A tyrosine on one of the target's helices sat at the center of the site studied here, with a methionine and a leucine next in the chain. The target was a peptidase C39-like domain-containing protein from the DPANN group, and the binder was a 121-residue nanobody.

Target sequence: MLQLNEIKKIAYSARKKFETDKIPINKLKKLYLAYNKMPNIKKFLLQAKKLFPKLNCGLATVYLKYMLGSGKIVNGKYKNNNHTFLLLANKQNKLIIDITADQYEGPKVYVGRIKKPWSLL

Starting nanobody: QVQLQESGGGLEQPGGSLRLSCATSGVDFVVRGMGWYRQAPGKQRELVATFDGILEIKYADFVEGRFTISRDNAKNTVYLQMNGLRPEDTAVYYCHANVLDLELAEPEDYWGQGTQVTVSS

Here is the predicted structure of the unmutated complex.
């Protein structure tokens, strides 16, 4: 069972791994292709690496899901921009995790209830 | 390196109670899931109760409200309170943990050695 502080530890670890380029490219390739078809995956991954956090919301979210072992990938919005983040929900709790909102001047890591400027649509 | 330390099994009469406990210890990991499985002679190991995914508890149907899983977050310990014991509950009970090494980002399953629960007929 994951508590809020454990979810935050995972989110900060994932963010740091992206910032320091510590994730093997073949792992990212495998995780991302299971989520979204990409004909030129290696070119996309190289561009995403250079532009982090830009271009990384989908990639970071699939990696978060892998590390957490659960969650739903949401193609929603942040400040009226299309933006992908992770939703963790059960009958009593609903949390989102986002480690790339700083591309839109948001936080580098957010774990919490959904609130503006995040939206599911 | 993760270690599981479990205790609390024993012999009981029908209708009696037992409390199993299982603690995790180690460094640089997050416990993603933890719970209890059981295996009776000649049967496959089966789920009893688990903290599964994010803030979720699952019970096997045969539990029928008789068992309660709980967690002491300060001690990284999970308990199984077993009430209304029946001869059919006789089995070896195994603690299970799914653990994420934050540095390697590799999830791994750990099992205890098991503790015998015997309910006289």
């Amino acid at each position: 069972m994951l508590q809020l502080n454990e979810i935050k530890k995972i989110a900060y670890s994932a963010r740091k791994k992206f910032e320091t380029d510590k994730i093997p490219i073949n792992k990212l390739k495998k995780l991302y292709l299971a989520y979204n078809k990409m004909p030129n995956i290696k070119k996309f991954l190289l561009q995403a690496k250079k532009l982090f956090p830009k271009l990384n919301c989908g990639l970071a979210t699939v990696y978060l899901k892998y590390m957490l072992g659960s969650g739903k990938i949401v193609n929603g919005k942040y400040k009226n921009n299309n933006h992908t983040f992770l939703l963790l929900a059960n009958k009593q709790n609903k949390l989102i995790i986002d480690i790339t909102a700083d591309q839109y001047e948001g936080p580098k890591v957010y774990v919490g209830r959904i609130k503006k400027p995040w939206s599911l649509l | 390196q993760v270690q599981l330390q479990e205790s609390g099994g024993g012999l009981e009469q029908p209708g009696g109670s037992l409390r199993l406990s299982c603690a995790t210890s180690g460094v640089d990991f997050v416990v993603r899931g933890m719970g209890w499985y059981r295996q009776a002679p000649g049967k496959q190991r089966e789920l009893v109760a688990t903290f599964d995914g994010i803030l979720e508890i699952k019970y096997a149907d045969f539990v029928e409200g008789r068992f309660t899983i709980s967690r002491d977050n300060a001690k990284n310990t999970v308990y199984l309170q077993m009430n209304g014991l029946r001869p059919e509950d006789t089995a070896v009970y195994y603690c299970h943990a799914n653990v994420l090494d934050l540095e390697l980002a590799e999830p791994e399953d750990y099992w205890g050695q098991g503790t015998q629960v015997t309910v006289s007929s």

All structures and binding effects here were computed, not measured. Numbering runs sequentially along each chain, without an antibody scheme, and residues are the nanobody's unless marked as the target's. Each variant was built on the parent sequence, the best design up to that point.

At the start, CDR1 met the target's Glu6, Lys9 and Ile10 and the backbone around its Tyr66. CDR2 lay against the target's N-terminus and its Leu88 and Asn90, while CDR3 stretched from target Ile10 to target Tyr66 and Lys27.

## Variant 1: CDR1 and CDR3

Of the parent sequence and p.Arg32Phe/p.Leu104Met, the better predicted binder was the parent, by far. The variant had no reliable docking arrangement. Arg32 had hydrogen-bonded to the backbone of target Tyr66 and Met67 and rested against target Leu68, whereas Leu104 only grazed target Lys27. A phenyl ring cannot donate those bonds, making position 32 the likelier culprit.

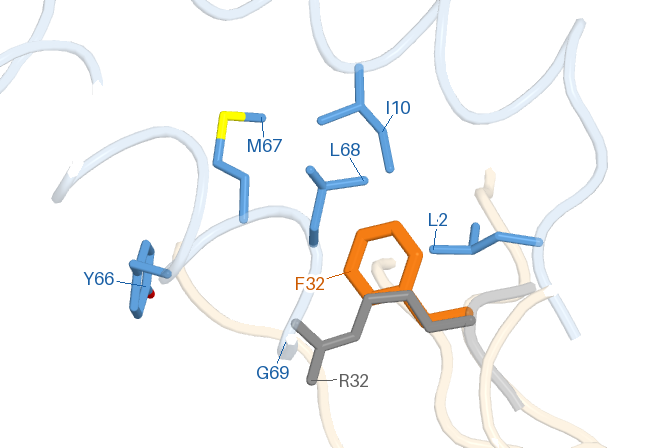
The p.Arg32Phe substitution overlaid on the parent's pose near target Tyr66, Met67 and Leu68, with the old side chain gray, the new one orange and target residues blue. Only one of the repeated predictions is pictured each time, with dashes for its possible hydrogen bonds; the text counts only contacts that most of the models share.

## Variant 2: CDR2 and CDR3

Here's what p.Leu55Gly/p.Glu56Asn/p.Leu104Thr did in the model: it left affinity about unchanged. Position 55 gave up a backbone hydrogen bond to target Asn90 and contact with target Asn93. Asn56 brushed target Asn90 as the glutamate had, and Thr104 made no lasting contact. These side chains seemed dispensable, but the parent stayed.

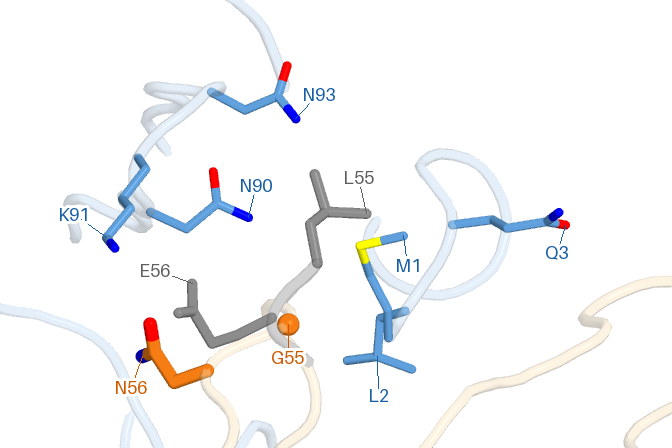
The p.Leu55Gly/p.Glu56Asn substitutions near target Met1, Asn90 and Asn93.

## Variant 3: all three loops

For p.Arg32Leu/p.Gly53Ala/p.Leu102Gln/p.Pro107Asp, the interface was predicted to bind far worse, and no dependable pose emerged. Besides removing Arg32's hydrogen-bond donors, it put polar groups where Leu102 had covered target Ile10 and Pro107 had leaned on target Tyr66. Any of these could have hurt.

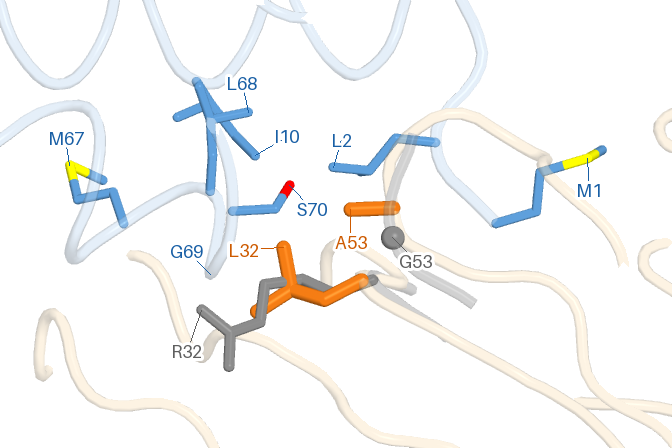
The p.Arg32Leu/p.Gly53Ala substitutions on the parent's pose, near target Leu2, Met67 and Leu68.

## Variant 4: positions 55 and 102

One would expect p.Leu55Phe/p.Leu102Trp to bind much more weakly than the parent. The model could not place it convincingly. Leu102 had fitted against target Ile10 while its backbone bonded to target Ser13 and Lys17, and Leu55 had lain by target Asn90 and Asn93. Either aromatic ring may have been too bulky.

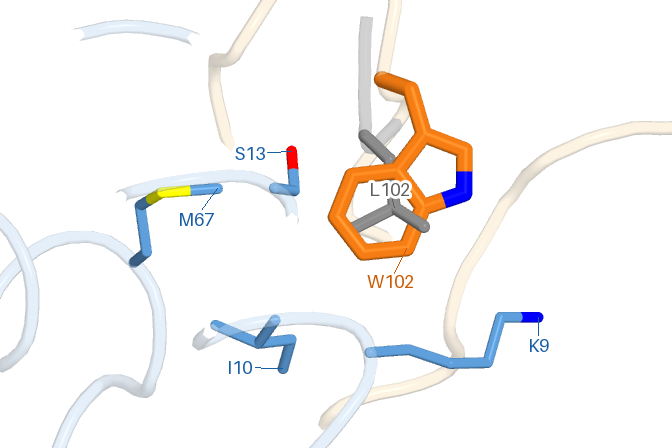
The p.Leu102Trp substitution near target Lys9, Ile10 and Ser13.

## Variant 5: across the paratope

The p.Val31Leu/p.Gly33Arg/p.Ile54Glu/p.Leu100Ile variant looked neither better nor worse than the parent in the predictions, and was not kept. Glu54 lost isoleucine's packing on target Leu2 and Leu88, and Ile100 held target Met67 but not Ile10. Leu31 stayed peripheral. In possible compensation, Arg33 bonded to the backbone of target Gly69, Gly53 bonded to target Ser70, and Leu55 reached target Leu88.

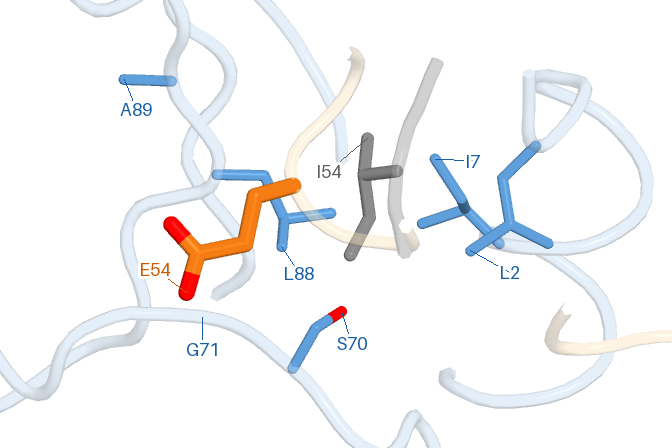
The p.Ile54Glu substitution near target Leu2, Ser70 and Leu88.

## Variant 6: adjacent pairs

Our calculations indicated that p.Ile54Leu/p.Leu55Val/p.Glu103Phe/p.Leu104Glu strongly disfavored complex formation, leaving the binding mode unresolved. Ile54 and Leu55 had bonded to target Asn90, and Glu103 to target Lys17, all through backbone atoms that the new residues also have. A change in loop shape was possible, but the contacts did not explain the result.

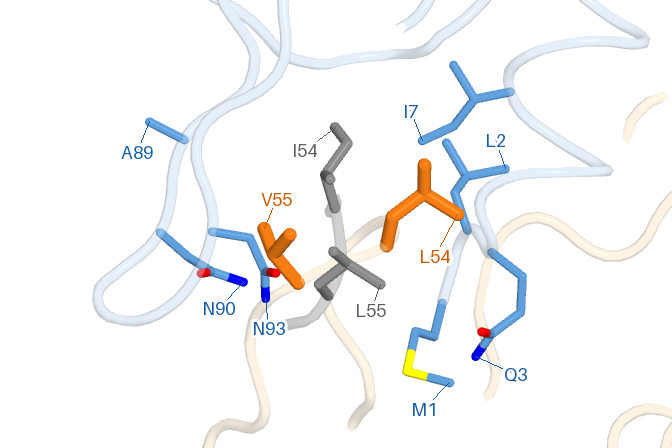
The p.Ile54Leu/p.Leu55Val substitutions on the parent's pose, near target Leu2 and Asn90.

## Variant 7: positions 51, 100 and 102

Between the parent and p.Phe51Arg/p.Leu100Asp/p.Leu102Pro, the predictions heavily preferred the parent. No credible complex formed. Charges replaced Phe51, which had touched target Met1, and Leu100, which had covered target Ile10 and Met67. Burying aspartate against such greasy side chains is costly, and proline at 102 also removed a backbone NH.

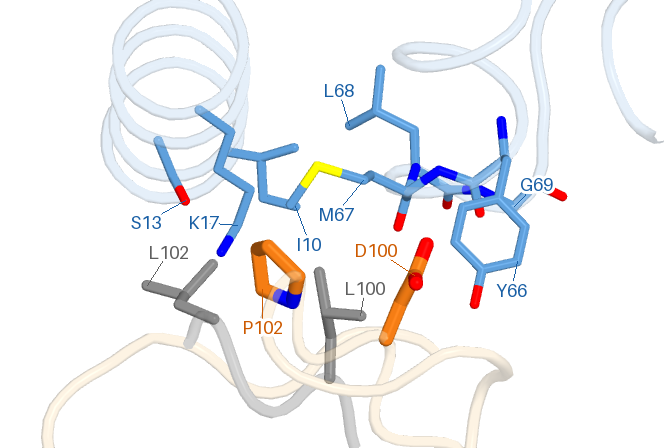
The p.Leu100Asp/p.Leu102Pro substitutions on the parent's pose, near target Ile10, Ser13 and Met67.

## Variant 8: positions 32 and 100

The computed effect of p.Arg32Glu/p.Leu100Gln was a steep drop in affinity, with no settled pose. Both original residues had met target Met67, Arg32 at its backbone and Leu100 by packing. Glutamate cannot donate hydrogen bonds to carbonyl oxygens, and glutamine is a poor partner for a nonpolar patch, so both were plausible causes.

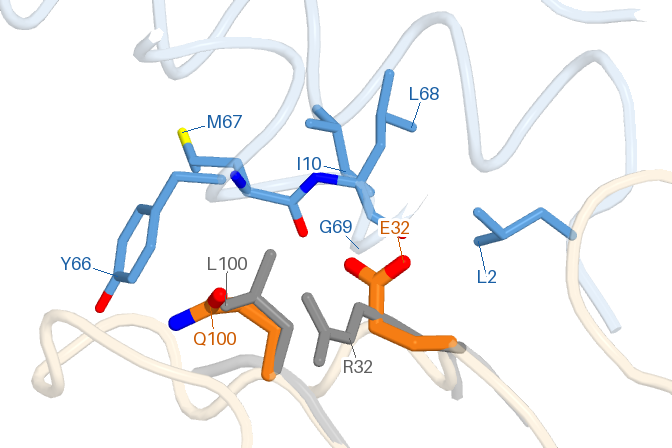
The p.Arg32Glu/p.Leu100Gln substitutions on the parent's pose, near target Ile10, Tyr66 and Met67.

## Variant 9: CDR1 and CDR2

With p.Arg32Lys/p.Leu55Phe/p.Glu56Arg, the modelled interface bound far worse and lacked a trustworthy pose. Lysine keeps the positive charge but not the flat, branched group that let arginine bridge the backbone of target Tyr66 and Met67. Charge alone may be insufficient, although the changes beside target Asn90 could also have been responsible, Phe55 having appeared in variant 4 too.

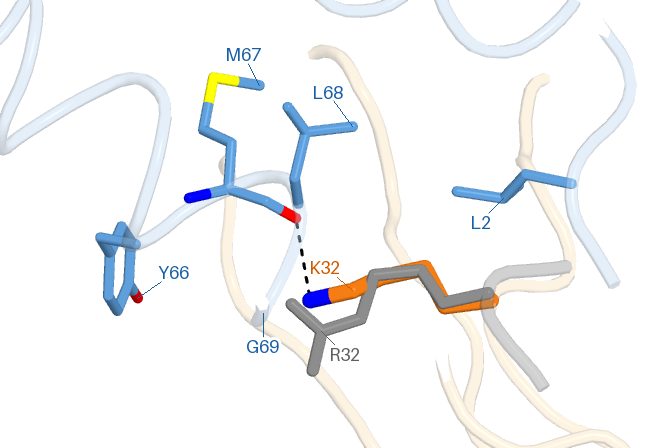
The p.Arg32Lys substitution near target Tyr66, Met67 and Leu68.

## Variant 10: one change per loop

The p.Arg32Phe/p.Gly53Arg/p.Glu103Ser variant would be expected to bind much less tightly than the parent. Its placement was uncertain. It shared Phe32 with variant 1, pointing again to the lost bonds with the target backbone. However, arginine also added bulk where Gly53 had skimmed target Met1 and Leu2, and Ser103 removed an acid near target Lys17.

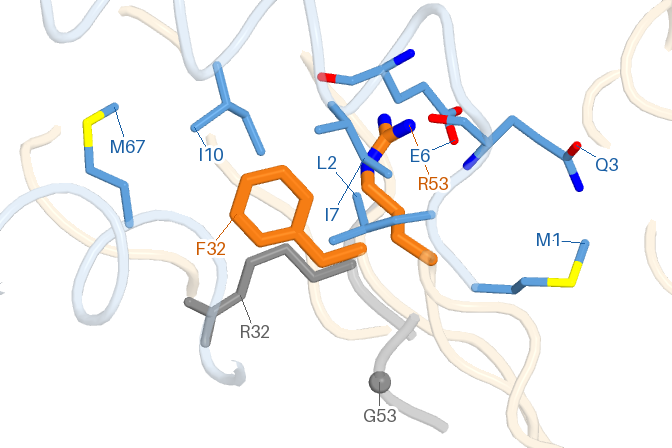
The p.Arg32Phe/p.Gly53Arg substitutions on the parent's pose, near target Leu2, Glu6 and Met67.

## Variant 11: positions 56, 105 and 106

Computationally, p.Glu56Thr/p.Ala105Phe/p.Glu106Trp looked like a far worse binder, without a well-defined complex. Glu106 had formed a salt bridge with target Lys27 and a hydrogen bond with target Tyr66, which Ala105's backbone also engaged. Tryptophan cannot make that salt bridge, and neighboring rings may have crowded the tyrosine. Glu56 had contributed little contact.

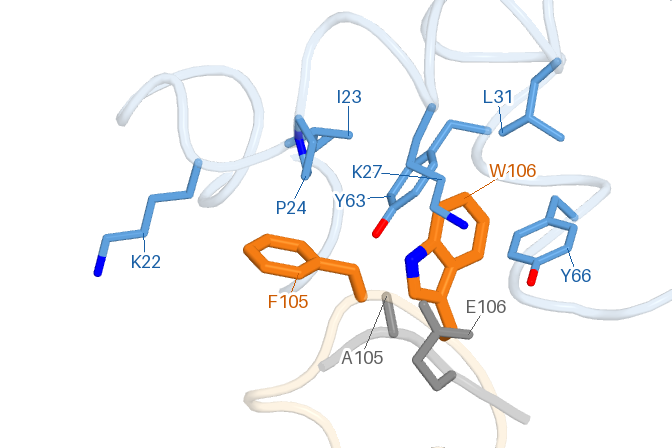
The p.Ala105Phe/p.Glu106Trp substitutions near target Lys27, Tyr63 and Tyr66.

## Variant 12: CDR2 and CDR3

The calculations found p.Gly53Asn/p.Leu104Thr/p.Ala105Ser/p.Glu108Tyr roughly neutral toward complex formation, so the parent remained. Position 105 traded its backbone bond to target Tyr66 for a hydrogen bond to target Tyr63 and contact with target Met67. Meanwhile, Leu102 slipped off target Ile10 and Pro107 off target Tyr66, perhaps cancelling any gain. The other new residues made little or no contact.

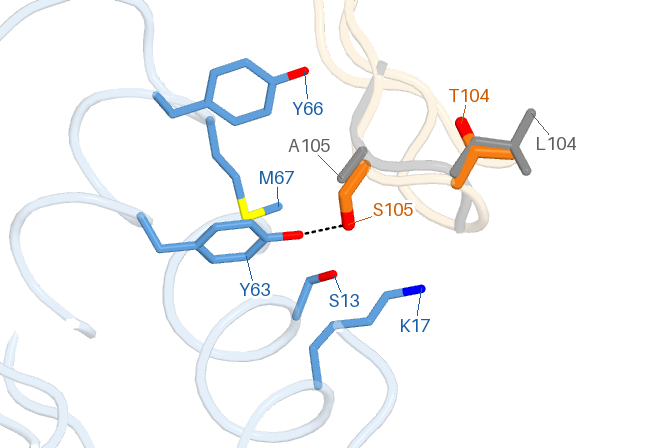
The p.Leu104Thr/p.Ala105Ser substitutions near target Lys17, Tyr63 and Met67.

## Variant 13: positions 53 and 54

Of the parent and p.Gly53Leu/p.Ile54Leu, the better predicted binder was the variant, which became the new parent. Where glycine had hardly touched, Leu53 packed against target Ile7 and made a backbone-to-backbone hydrogen bond with target Gln3. Leu54 kept isoleucine's contacts and added packing on target Ala89 and Asn90, while Glu56 gained a bond to that asparagine.

Phe51 and framework Arg71 let go of target Met1, and Arg71 lost its salt bridge with target Glu6. Fuller nonpolar packing apparently outweighed these losses, though neither leucine was tested alone.

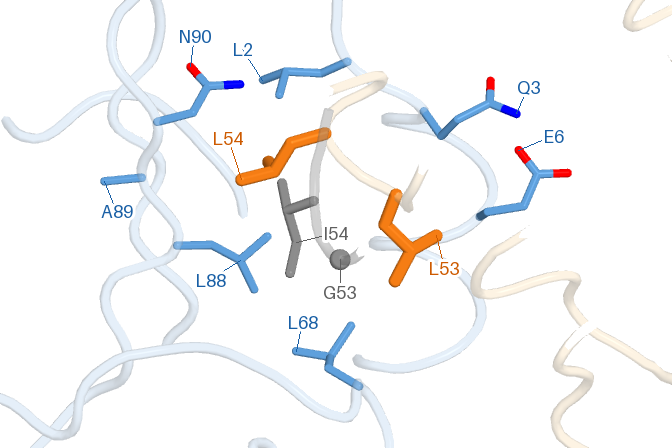
The p.Gly53Leu/p.Ile54Leu substitutions near target Leu2, Gln3, Leu88 and Asn90.

## Variant 14: positions 32 and 56

In the model, p.Arg32Ile/p.Glu56Asp sharply lowered affinity relative to the new parent and left no reliable pose. Isoleucine could not replace Arg32's bonds to the backbone of target Tyr66 and Met67. The shorter aspartate may also have fallen short of target Asn90, though the earlier results made position 32 the stronger suspect.

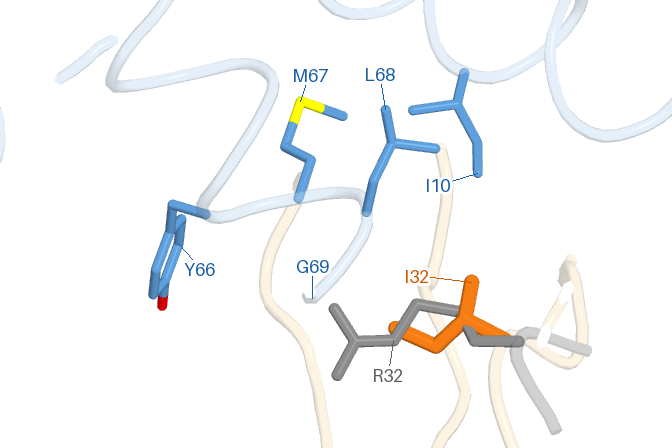
The p.Arg32Ile substitution near target Tyr66, Met67 and Leu68.

## Variant 15: one change per loop

For p.Gly33Val/p.Leu55Gly/p.Glu103Asp, the interface was predicted to bind better, and all three substitutions were carried forward. Val33 made no steady contact, Gly55 shed leucine's packing on target Met1, Leu2 and Gln3, and Asp103 kept the backbone bond to target Lys17. The benefit may have been indirect, since Leu53 now packed against target Gln3 and Leu102 against target Ser13.

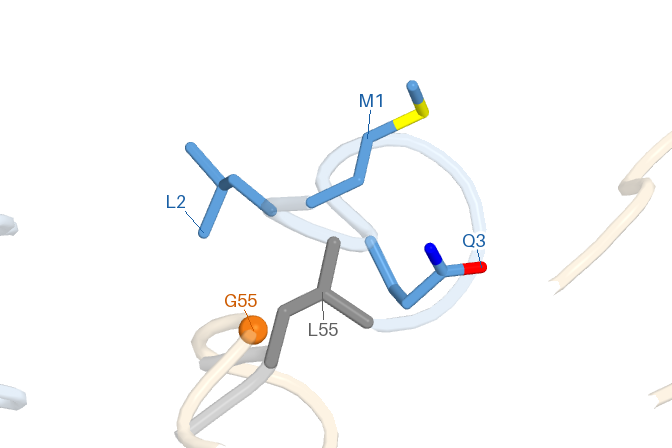
The p.Leu55Gly substitution near target Met1, Leu2 and Gln3.

## Variant 16: positions 30, 32 and 56

One would expect p.Val30Met/p.Arg32Gln/p.Glu56Trp to bind far more weakly than its parent. No convincing pose was found. Val30 had nestled against target Glu6, Lys9 and Ile10, where methionine might not fit, and tryptophan enlarged a position that only brushed target Asn90. Glutamine can donate hydrogen bonds but lacks Arg32's reach and charge.

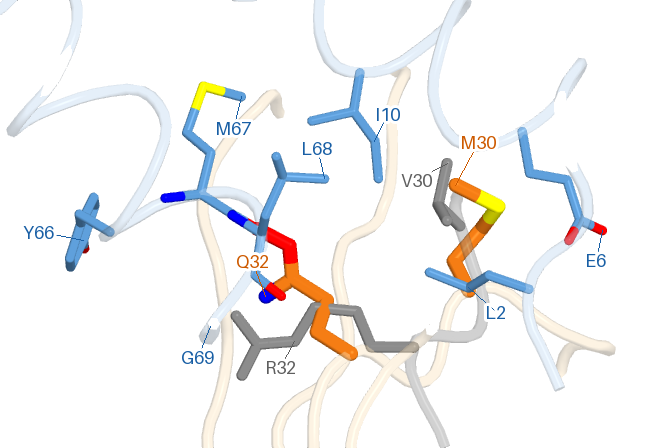
The p.Val30Met/p.Arg32Gln substitutions near target Glu6, Ile10, Tyr66 and Met67.

## Variant 17: positions 56 and 102

The p.Glu56Gln/p.Leu102Pro variant looked like a much worse binder in the predictions. Gln56 grazed target Asn90 just as glutamate had, although Leu54 lost its packing there. Pro102 kept the backbone bond to target Ser13 but lost the one to target Lys17, along with leucine's packing on target Ile10 and Ser13. That made the proline the likelier cause.

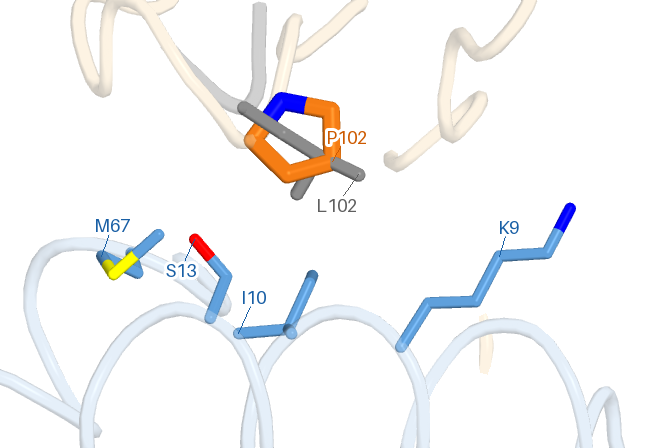
The p.Leu102Pro substitution near target Lys9, Ile10 and Ser13.

## Variant 18: all three loops

Our calculations indicated that p.Phe29Thr/p.Glu56Asn/p.Leu104Thr/p.Ala105Gly favored complex formation, and it replaced the parent. All four new residues touched the target only lightly, and Gly105 lost alanine's backbone bond to target Tyr66. Val30 and Leu54 also shed some packing, but Glu106 now lay against that tyrosine. A more flexible CDR3 may have allowed this, though the contacts did not clearly explain the gain.

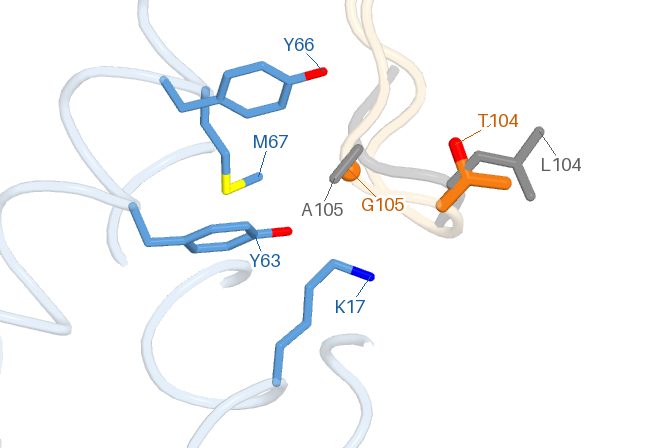
The p.Leu104Thr/p.Ala105Gly substitutions near target Lys17, Tyr63 and Tyr66.

## What this target wants

The best design combined the substitutions of variants 13, 15 and 18. It had a confidently modelled interface and was predicted to bind far better than the starting nanobody.

Final nanobody: QVQLQESGGGLEQPGGSLRLSCATSGVDTVVRVMGWYRQAPGKQRELVATFDLLGNIKYADFVEGRFTISRDNAKNTVYLQMNGLRPEDTAVYYCHANVLDLDTGEPEDYWGQGTQVTVSS

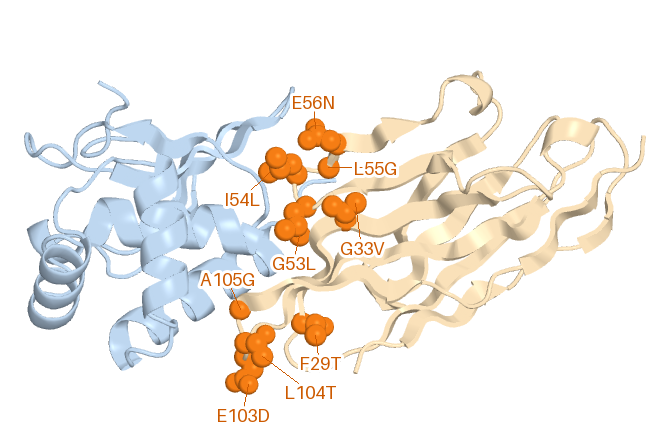
The final complex, with the target pale blue, the binder pale orange and side chains that differ from the start as orange spheres.

The predictions favored arginine at 32, bonded to the backbone of target Tyr66 and Met67. Every variant replacing it fared far worse, though each carried other substitutions too. They also favored aliphatic side chains around target Ile10, from Val30, Leu100 and Leu102, with the backbones of 102 and 103 free to bond to target Ser13 or Lys17. Glu106 paired with target Lys27 and, with Pro107, held target Tyr66.

In CDR2, the preferred combination was leucine at 53 and 54, against target Ile7 and Leu88, with backbone bonds to target Gln3 and Asn90. Small residues sufficed at 55, 104 and 105. The predictions argued against replacing Arg32, putting polar residues at 100, putting proline at 102, or adding aromatic bulk at 55, 102, 105 and 106, with the caution that all of these were seen only in combinations.